The target is a bacterial multi-ubiquitin domain-containing protein.

Target sequence: MTSRDADKGFDIIVNGTNHSVPNDEVSFDQVVDIAYPSGGRGPLITYTVDFYNGAGRPPEGKLTKDQKAKIKDGTVFNVTRTDRS

Starting binder sequence: SLARERDKALKALLRFSKAARKQGDEPFLEEARETVMFATRAVTRPSYYDADFEEAIRRFRRLLRLTKDPKAKKKLRKLIRIFERMQRDVRRAQ

In silico complex, binder last:
């Protein structure tokens, strides 16, 4: 029962750390919150999200603010936070 | 292709990361986490650098020495093979 529930998620890497997520898509905001849970939002804060080994087409690229990425086990996100304050 | 090899490397890194979490050895876990972060960045840069692959392989070998878990060892040996192949392919493309 418990192992079956765990097996329904997708295992991804965000900034070198593995995470299990429940759906086959992740949004920009979900990935940012995983990478920088205390990073915040603001006009002087910029997040850049690159992904690799995705389940969609193209399988790699940049994830923009209003987009979702289709994922599979082994999809990777690299998130960069820039604070100009 | 290097893109296919990168995707293979990323999948192998995920599998190692999961195996490392099960060990419960804090110094090993700390180094494994740092190594996965370094190696992931090495294969996802816009350009590949020989020195990054050399360093990743060195770190995988150190983790091999630190762990007694056969599953973690198997994952680390696979990572070394993949990264050595990628390093060779990077050198040929120059």
């Amino acid at each position: 029962m418990t192992s079956r529930d765990a097996d329904k998620g997708f295992d991804i890497i965000v900034n070198g750390t593995n995470h299990s997520v429940p759906n086959d898509e992740v949004s920009f905001d979900q990935v940012v919150d995983i990478a920088y849970p205390s990073g915040g939002r603001g006009p002087l804060i910029t997040y850049t999200v690159d992904f690799y080994n995705g389940a969609g087409r193209p399988p790699e690229g940049k994830l923009t603010k209003d987009q979702k990425a289709k994922i599979k086990d082994g999809t990777v996100f690299n998130v960069t936070r820039t604070d100009r304050s | 292709s290097l893109a296919r090899e990168r995707d293979k490397a990323l999948k192998a890194l995920l599998r190692f990361s999961k195996a490392a979490r099960k060990q419960g050895d804090e110094p090993f876990l700390e180094e494994a986490r740092e190594t996965v972060m370094f190696a992931t960045r090495a294969v996802t840069r816009p350009s590949y650098y020989d020195a990054d692959f050399e360093e990743a392989i060195r770190r995988f070998r150190r983790l091999l020495r630190l762990t007694k878990d056969p599953k973690a060892k198997k994952k680390l040996r696979k990572l070394i093979r993949i990264f050595e192949r990628m390093q060779r392919d990077v050198r040929r493309a120059q």

All structures and outcomes described here are model predictions, and none has been tested in an experiment.

What happens if we change aspartate 7 to glutamate in the binder's first helix?

Prediction: The substitution is expected to strengthen binding, and this design becomes the incumbent, the best so far and the basis for the next round. The starting design cannot be placed reliably on the target, whereas Glu7 forms a salt bridge with target Lys72. Glutamate offers the same charge on a longer side chain, so the extra reach may be what helps.

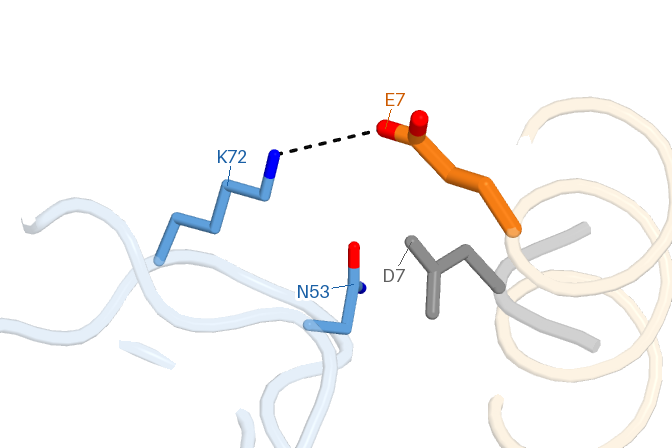
Aspartate 7 to glutamate, with the old side chain in gray, the new one in orange, and target Asn53 and Lys72 in blue. These views use one predicted model apiece and draw its polar contacts as dashes; only those that persist from model to model count as bonds in the text.

What about lysine 18 to serine in the first helix, together with arginine 33 to tyrosine in the second?

Prediction: Modelled affinity decreases, and the incumbent stays. Binder Lys18 lies against target Asp11 and Asn18, forming a salt bridge with the aspartate, while binder Arg33 hydrogen-bonds to the backbone of target Asn15. The variant has no dependable placement, and either substitution could be responsible.

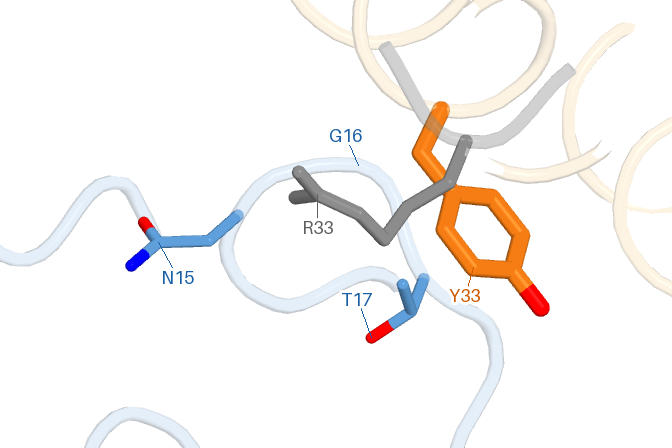
Arginine 33 to tyrosine, beside target Asn15, Gly16 and Thr17.

How does the binder fare with serine 17 to arginine in the first helix and threonine 40 to arginine in the second?

Prediction: It is expected to be a much weaker binder, so both substitutions are dropped. In the incumbent, Ser17 hydrogen-bonds to the backbone of target Asn18, and Thr40 rests on target Ile13 and Val76. The variant's binding geometry is uncertain. Long, charged side chains may fit poorly near this nonpolar patch, though their separate effects are unknown.

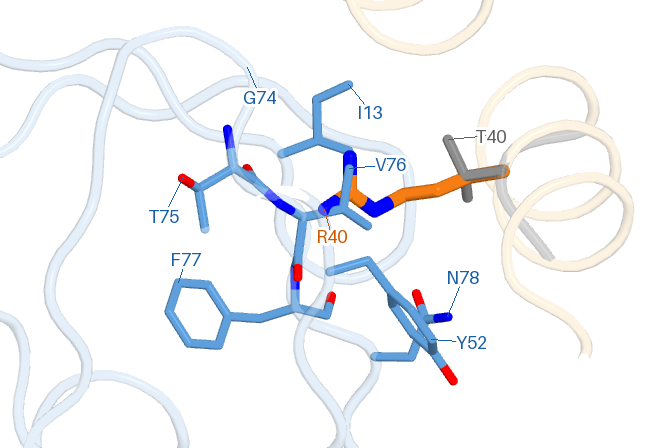
Threonine 40 to arginine, overlaid on the earlier design's pose near target Ile13, Tyr52, Val76 and Asn78.

What follows from changing leucine 14 to aspartate in the first helix?

Prediction: This design is inferior by the score and is set aside. Binder Leu14 nestles among target Asp11, Ile13, Asp73 and Gly74, but with aspartate there, no convincing complex emerges. A likely reason is that the substitution removes nonpolar contact with the isoleucine and brings negative charge close to the target's own aspartates.

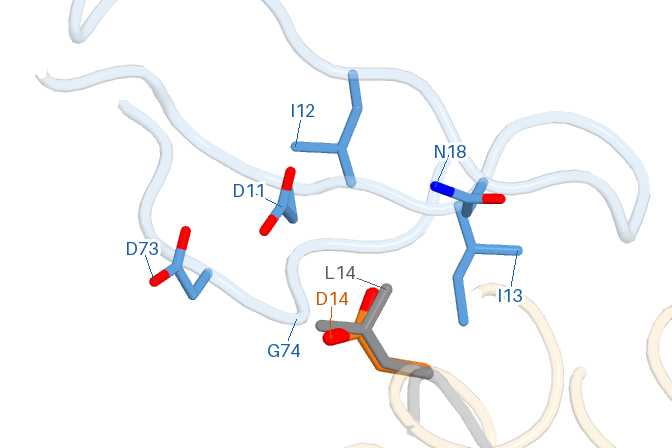
Leucine 14 to aspartate, overlaid on the earlier design's pose among target Asp11, Ile13, Asp73 and Gly74.

And glutamine 87 to arginine, in the fourth helix?

Prediction: Computed affinity is essentially unchanged, and the incumbent keeps its glutamine. Neither side chain makes lasting contact with the target, so the added charge presumably has no partner there.

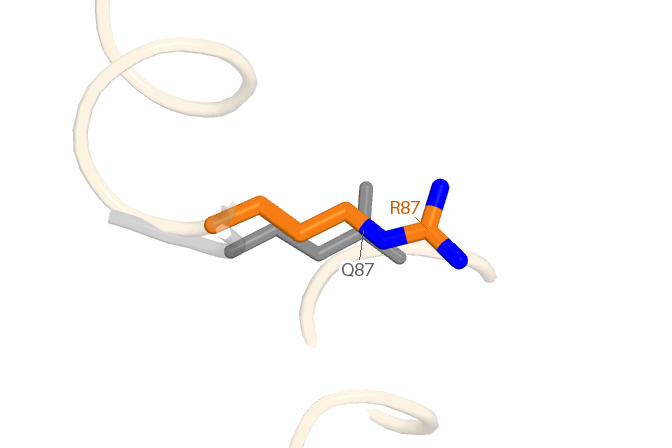
Glutamine 87 to arginine, with no target residue near enough to be drawn.

What would you expect from leucine 10 to tyrosine in the first helix?

Prediction: The variant is expected to be a stronger binder and becomes the incumbent. Binder Leu10 touches target Asn53 and Val76, whereas Tyr10 lies against target Tyr52 and Asn53. Its broad ring may be a better match for those aromatic and amide side chains.

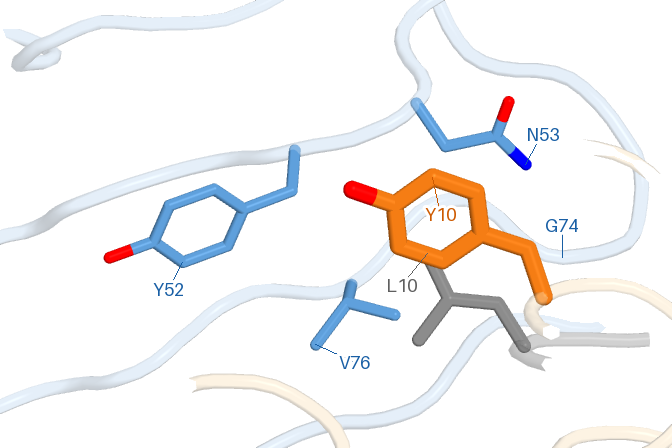
Leucine 10 to tyrosine, with target Tyr52, Asn53, Gly74 and Val76.

What does serine 17 to alanine do, further along the same helix?

Prediction: Modelled affinity increases greatly, and Ala17 is carried forward. By this stage binder Ser17 only grazes target Ile13, Gly16 and Asn18, while alanine settles against Ile13. Elsewhere, binder Met37 gains contact with target Asn78, and binder Leu14 and Lys18 lose their packing against target Ile12 and Asp11, respectively. Alanine favors helices and has no hydroxyl to bury beside an isoleucine, and either property could contribute.

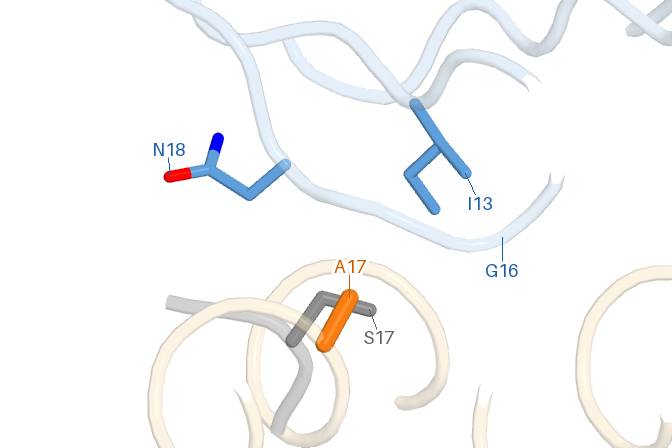
Serine 17 to alanine, facing target Ile13, Gly16 and Asn18.

How about arginine 21 to tyrosine, near the end of the first helix?

Prediction: The substitution is expected to weaken binding sharply, so the arginine remains. Binder Arg21 runs alongside target Thr17 and Asn18 and hydrogen-bonds to the Asn18 backbone. Tyrosine retains only the contact with target Thr17, which suggests that a rigid ring cannot put a hydrogen-bond donor where the flexible arginine does.

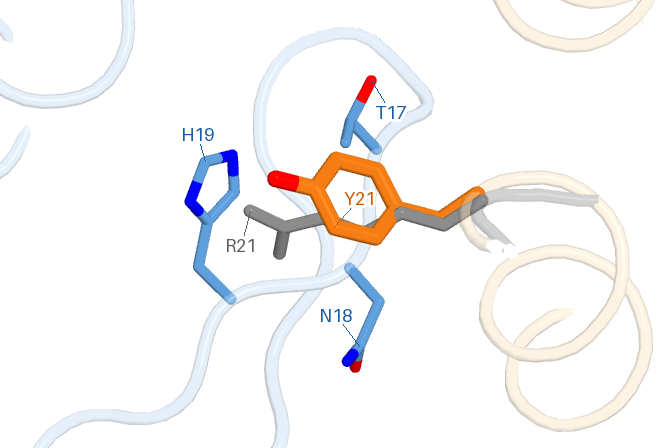
Arginine 21 to tyrosine, next to target Thr17, Asn18 and His19.

What if we change arginine 33 to histidine in the second helix?

Prediction: The result is far inferior by the score, and the incumbent stands. Binder Arg33 here leans on target Gly16. Histidine keeps that contact and also touches and hydrogen-bonds to target Thr17. These contacts do not explain the decline, and they show that a new hydrogen bond is no guarantee of improvement.

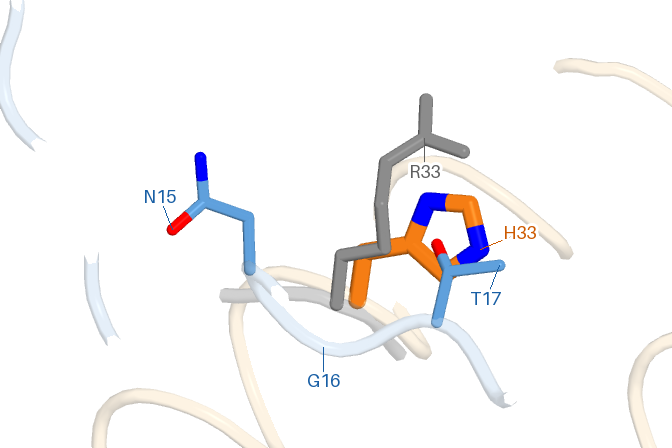
Arginine 33 to histidine, with target Asn15, Gly16 and Thr17.

Back in the first helix, what is the effect of leucine 14 to tyrosine?

Prediction: Computed affinity decreases steeply, and leucine is retained. Tyrosine meets the same target residues, Asp11, Ile13, Asp73 and Gly74, but binder Arg21 no longer lies snugly against target Asn18. The larger ring may fit this site less well and disturb the neighboring interface.

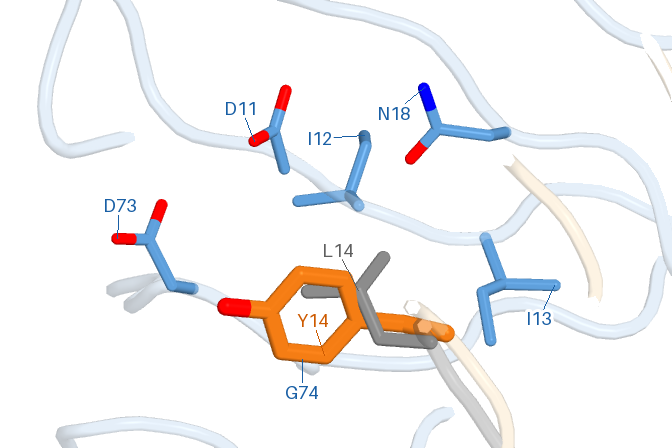
Leucine 14 to tyrosine, among target Asp11, Ile13, Asn18, Asp73 and Gly74.

What do we get from arginine 21 to leucine, in that same helix?

Prediction: This is expected to be a far weaker binder and is discarded. The incumbent's Arg21 contacts target Thr17 and Asn18, while the variant cannot be positioned with any assurance. A leucine side chain cannot hydrogen-bond to the backbone of target Asn18. Tyrosine also lacks that bond in its complex, so both results point to its importance.

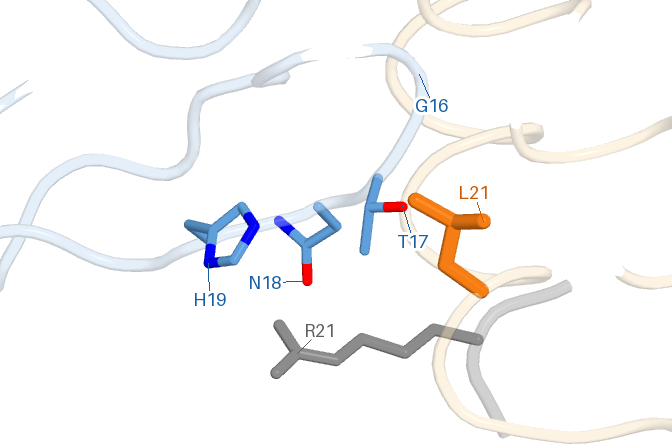
Arginine 21 to leucine, overlaid on the earlier design's pose beside target Gly16, Thr17, Asn18 and His19.

Where does tyrosine 10 to arginine, also in the first helix, leave us?

Prediction: Modelled affinity decreases greatly, and Tyr10 stays. Arginine touches target Asn53 and adds a hydrogen bond to it, but gives up the contact with target Tyr52. Of leucine, tyrosine and arginine, only the favored tyrosine engages that ring, suggesting that the aromatic contact matters.

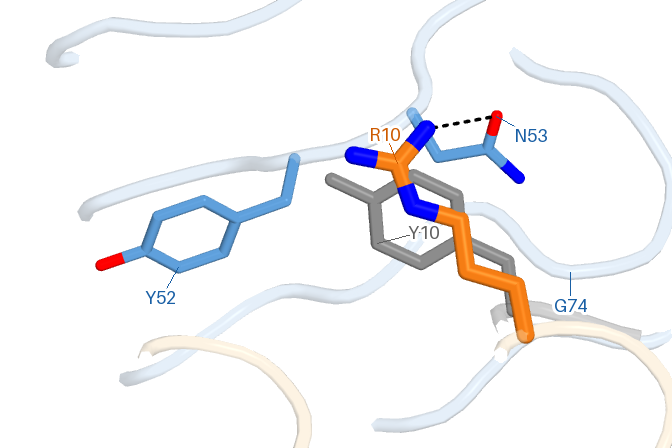
Tyrosine 10 to arginine, near target Tyr52, Asn53 and Gly74.

How does arginine 33 to leucine play out in the second helix?

Prediction: It is expected to weaken binding severely and is not kept. Binder Arg33 rests against target Gly16, whereas the leucine variant finds no well-defined place on the target. Taken with the histidine and tyrosine rounds, this suggests that the target loop prefers arginine's combination of length, charge and hydrogen-bond donors.

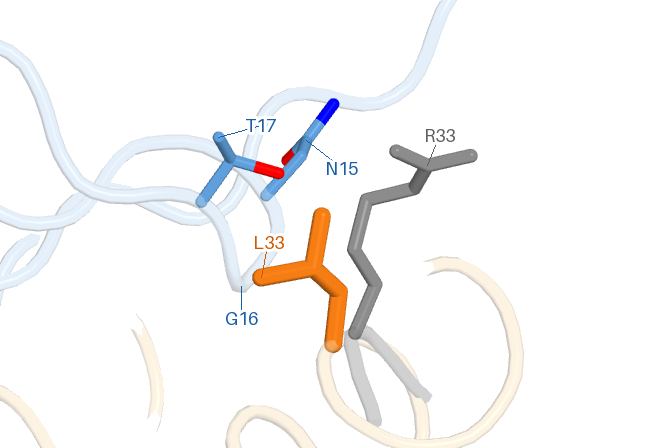
Arginine 33 to leucine, overlaid on the earlier design's pose by target Asn15, Gly16 and Thr17.

What comes of threonine 44 to proline in a binder loop, along with aspartate 50 to proline in the third helix?

Prediction: The pair is superior by the score, and both prolines join the incumbent. Binder Thr44 contacts target Tyr52 and Glu60, while Pro44 keeps only Tyr52. Binder position 50 has no persistent partner before or after. Binder Lys18 regains its packing against target Asp11, while binder Ala17 and Arg21 lose theirs against target Ile13 and Asn18, respectively. The contacts give no clear explanation, though either proline might usefully stiffen the backbone.

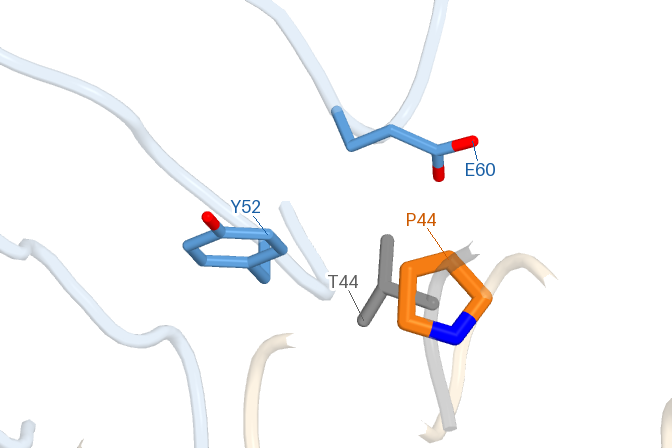
Threonine 44 to proline, alongside target Tyr52 and Glu60.

What if leucine 14 to threonine in the first helix is combined with threonine 40 to methionine in the second?

Prediction: Computed affinity decreases sharply, leaving the incumbent in place. Binder Thr14 still meets target Asp11, Ile13 and Gly74 but misses Asp73. Binder Met40 keeps target Val76 but loses Tyr52, which the threonine touches at this stage. Binder Ala17 gains contact with target Asn18, apparently too little to compensate, and the cost cannot be assigned to either substitution alone.

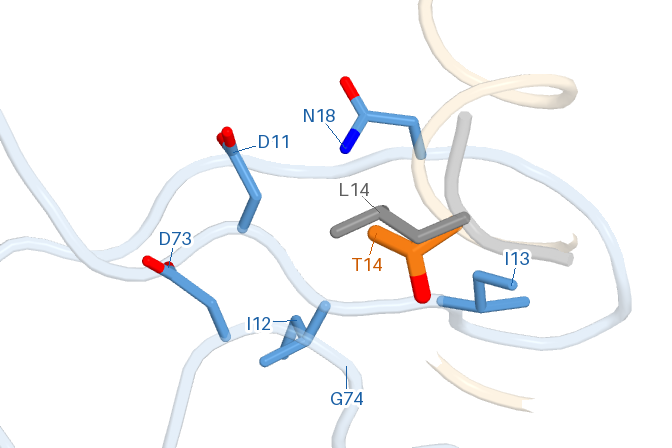
Leucine 14 to threonine, with target Asp11, Ile13, Asp73 and Gly74.

And leucine 13 to valine in the first helix, paired with valine 36 to threonine in the second?

Prediction: The variant is expected to be a weaker binder, and neither substitution is kept. Binder residue 13 only brushes target Ile13 in either form. Binder Val36 contacts target Ile13 and Gly16, whereas Thr36 keeps just Gly16. Binder Lys18 and Thr40 also lose their packing against target Asp11 and Tyr52, and binder Arg33 loses a hydrogen bond to the backbone of target Asn15. A hydroxyl may suit the isoleucine less well than valine's methyl does, but this round does not isolate that effect.

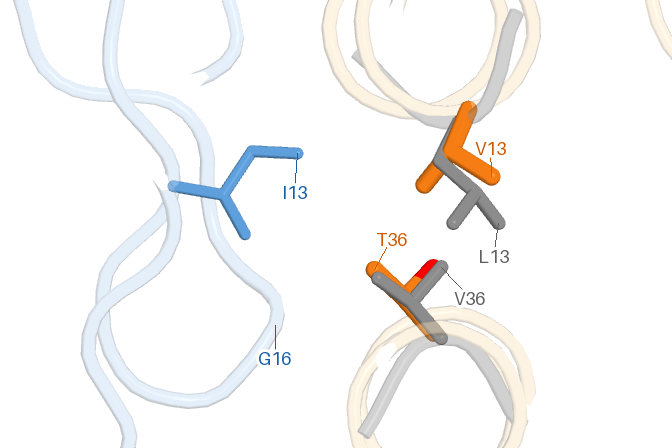
Valine 36 to threonine and leucine 13 to valine, near target Ile13 and Gly16.

What happens with arginine 6 to lysine and lysine 11 to leucine, both in the first helix?

Prediction: Together they are expected to strengthen binding, and both enter the incumbent. Binder residue 6 makes no sustained target contact in either form. Nor does binder Lys11, but Leu11 rests against target Asp73. That added packing is a plausible reason for the gain, although neither substitution is tried alone.

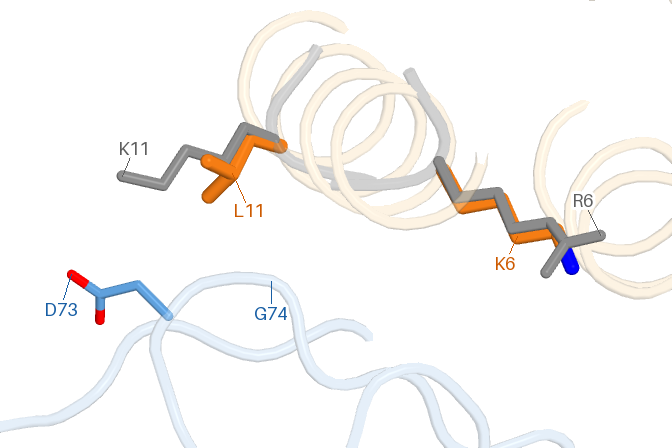
Lysine 11 to leucine and arginine 6 to lysine, with target Asp73 and Gly74.

This incumbent is the best design overall, with a confidently modelled interface and far stronger predicted binding than the start. It carries the new residues Lys6, Glu7, Tyr10, Leu11, Ala17, Pro44 and Pro50.

Final binder sequence: SLAREKEKAYLALLRFAKAARKQGDEPFLEEARETVMFATRAVPRPSYYPADFEEAIRRFRRLLRLTKDPKAKKKLRKLIRIFERMQRDVRRAQ

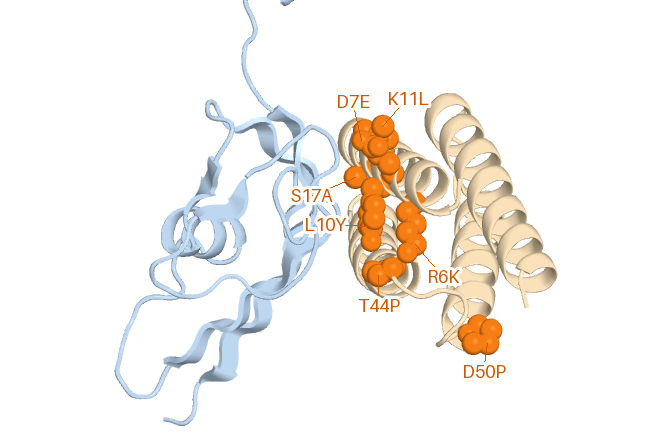
The whole final complex, with the target in pale blue, the binder in pale orange, and side chains that differ from the start as orange spheres.

So what does this target want from a binder? The predictions favor modestly sized, mostly nonpolar side chains from the first two helices over the target's strands. Binder Leu14 and Val36 cover target Ile13, binder Thr40 meets target Tyr52 and Val76, and binder Met37, never varied, reaches target Asn15 and Asn78. A small alanine is favored at binder position 17, even though its direct contact does not persist. Beside target Tyr52, the predictions prefer an aromatic ring at binder position 10. Binder Pro44 on that same tyrosine and Leu11 on target Asp73 also appear suitable, though each is supported only as part of a pair.

Around this center, the predictions favor long, charged side chains. Binder Glu7 and Lys18 form salt bridges with target Lys72 and Asp11, and binder Arg21 and Arg33 hydrogen-bond to the target backbone at Asn18 and Asn15.

In the binder, the predictions argue against replacing either of those arginines with a ring or a leucine, against aspartate or tyrosine at position 14, and against arginine at 10. On the less certain evidence of paired substitutions, they also disfavor arginine at 17, long side chains at 40, serine at 18, and threonine in place of nonpolar Leu14 or Val36.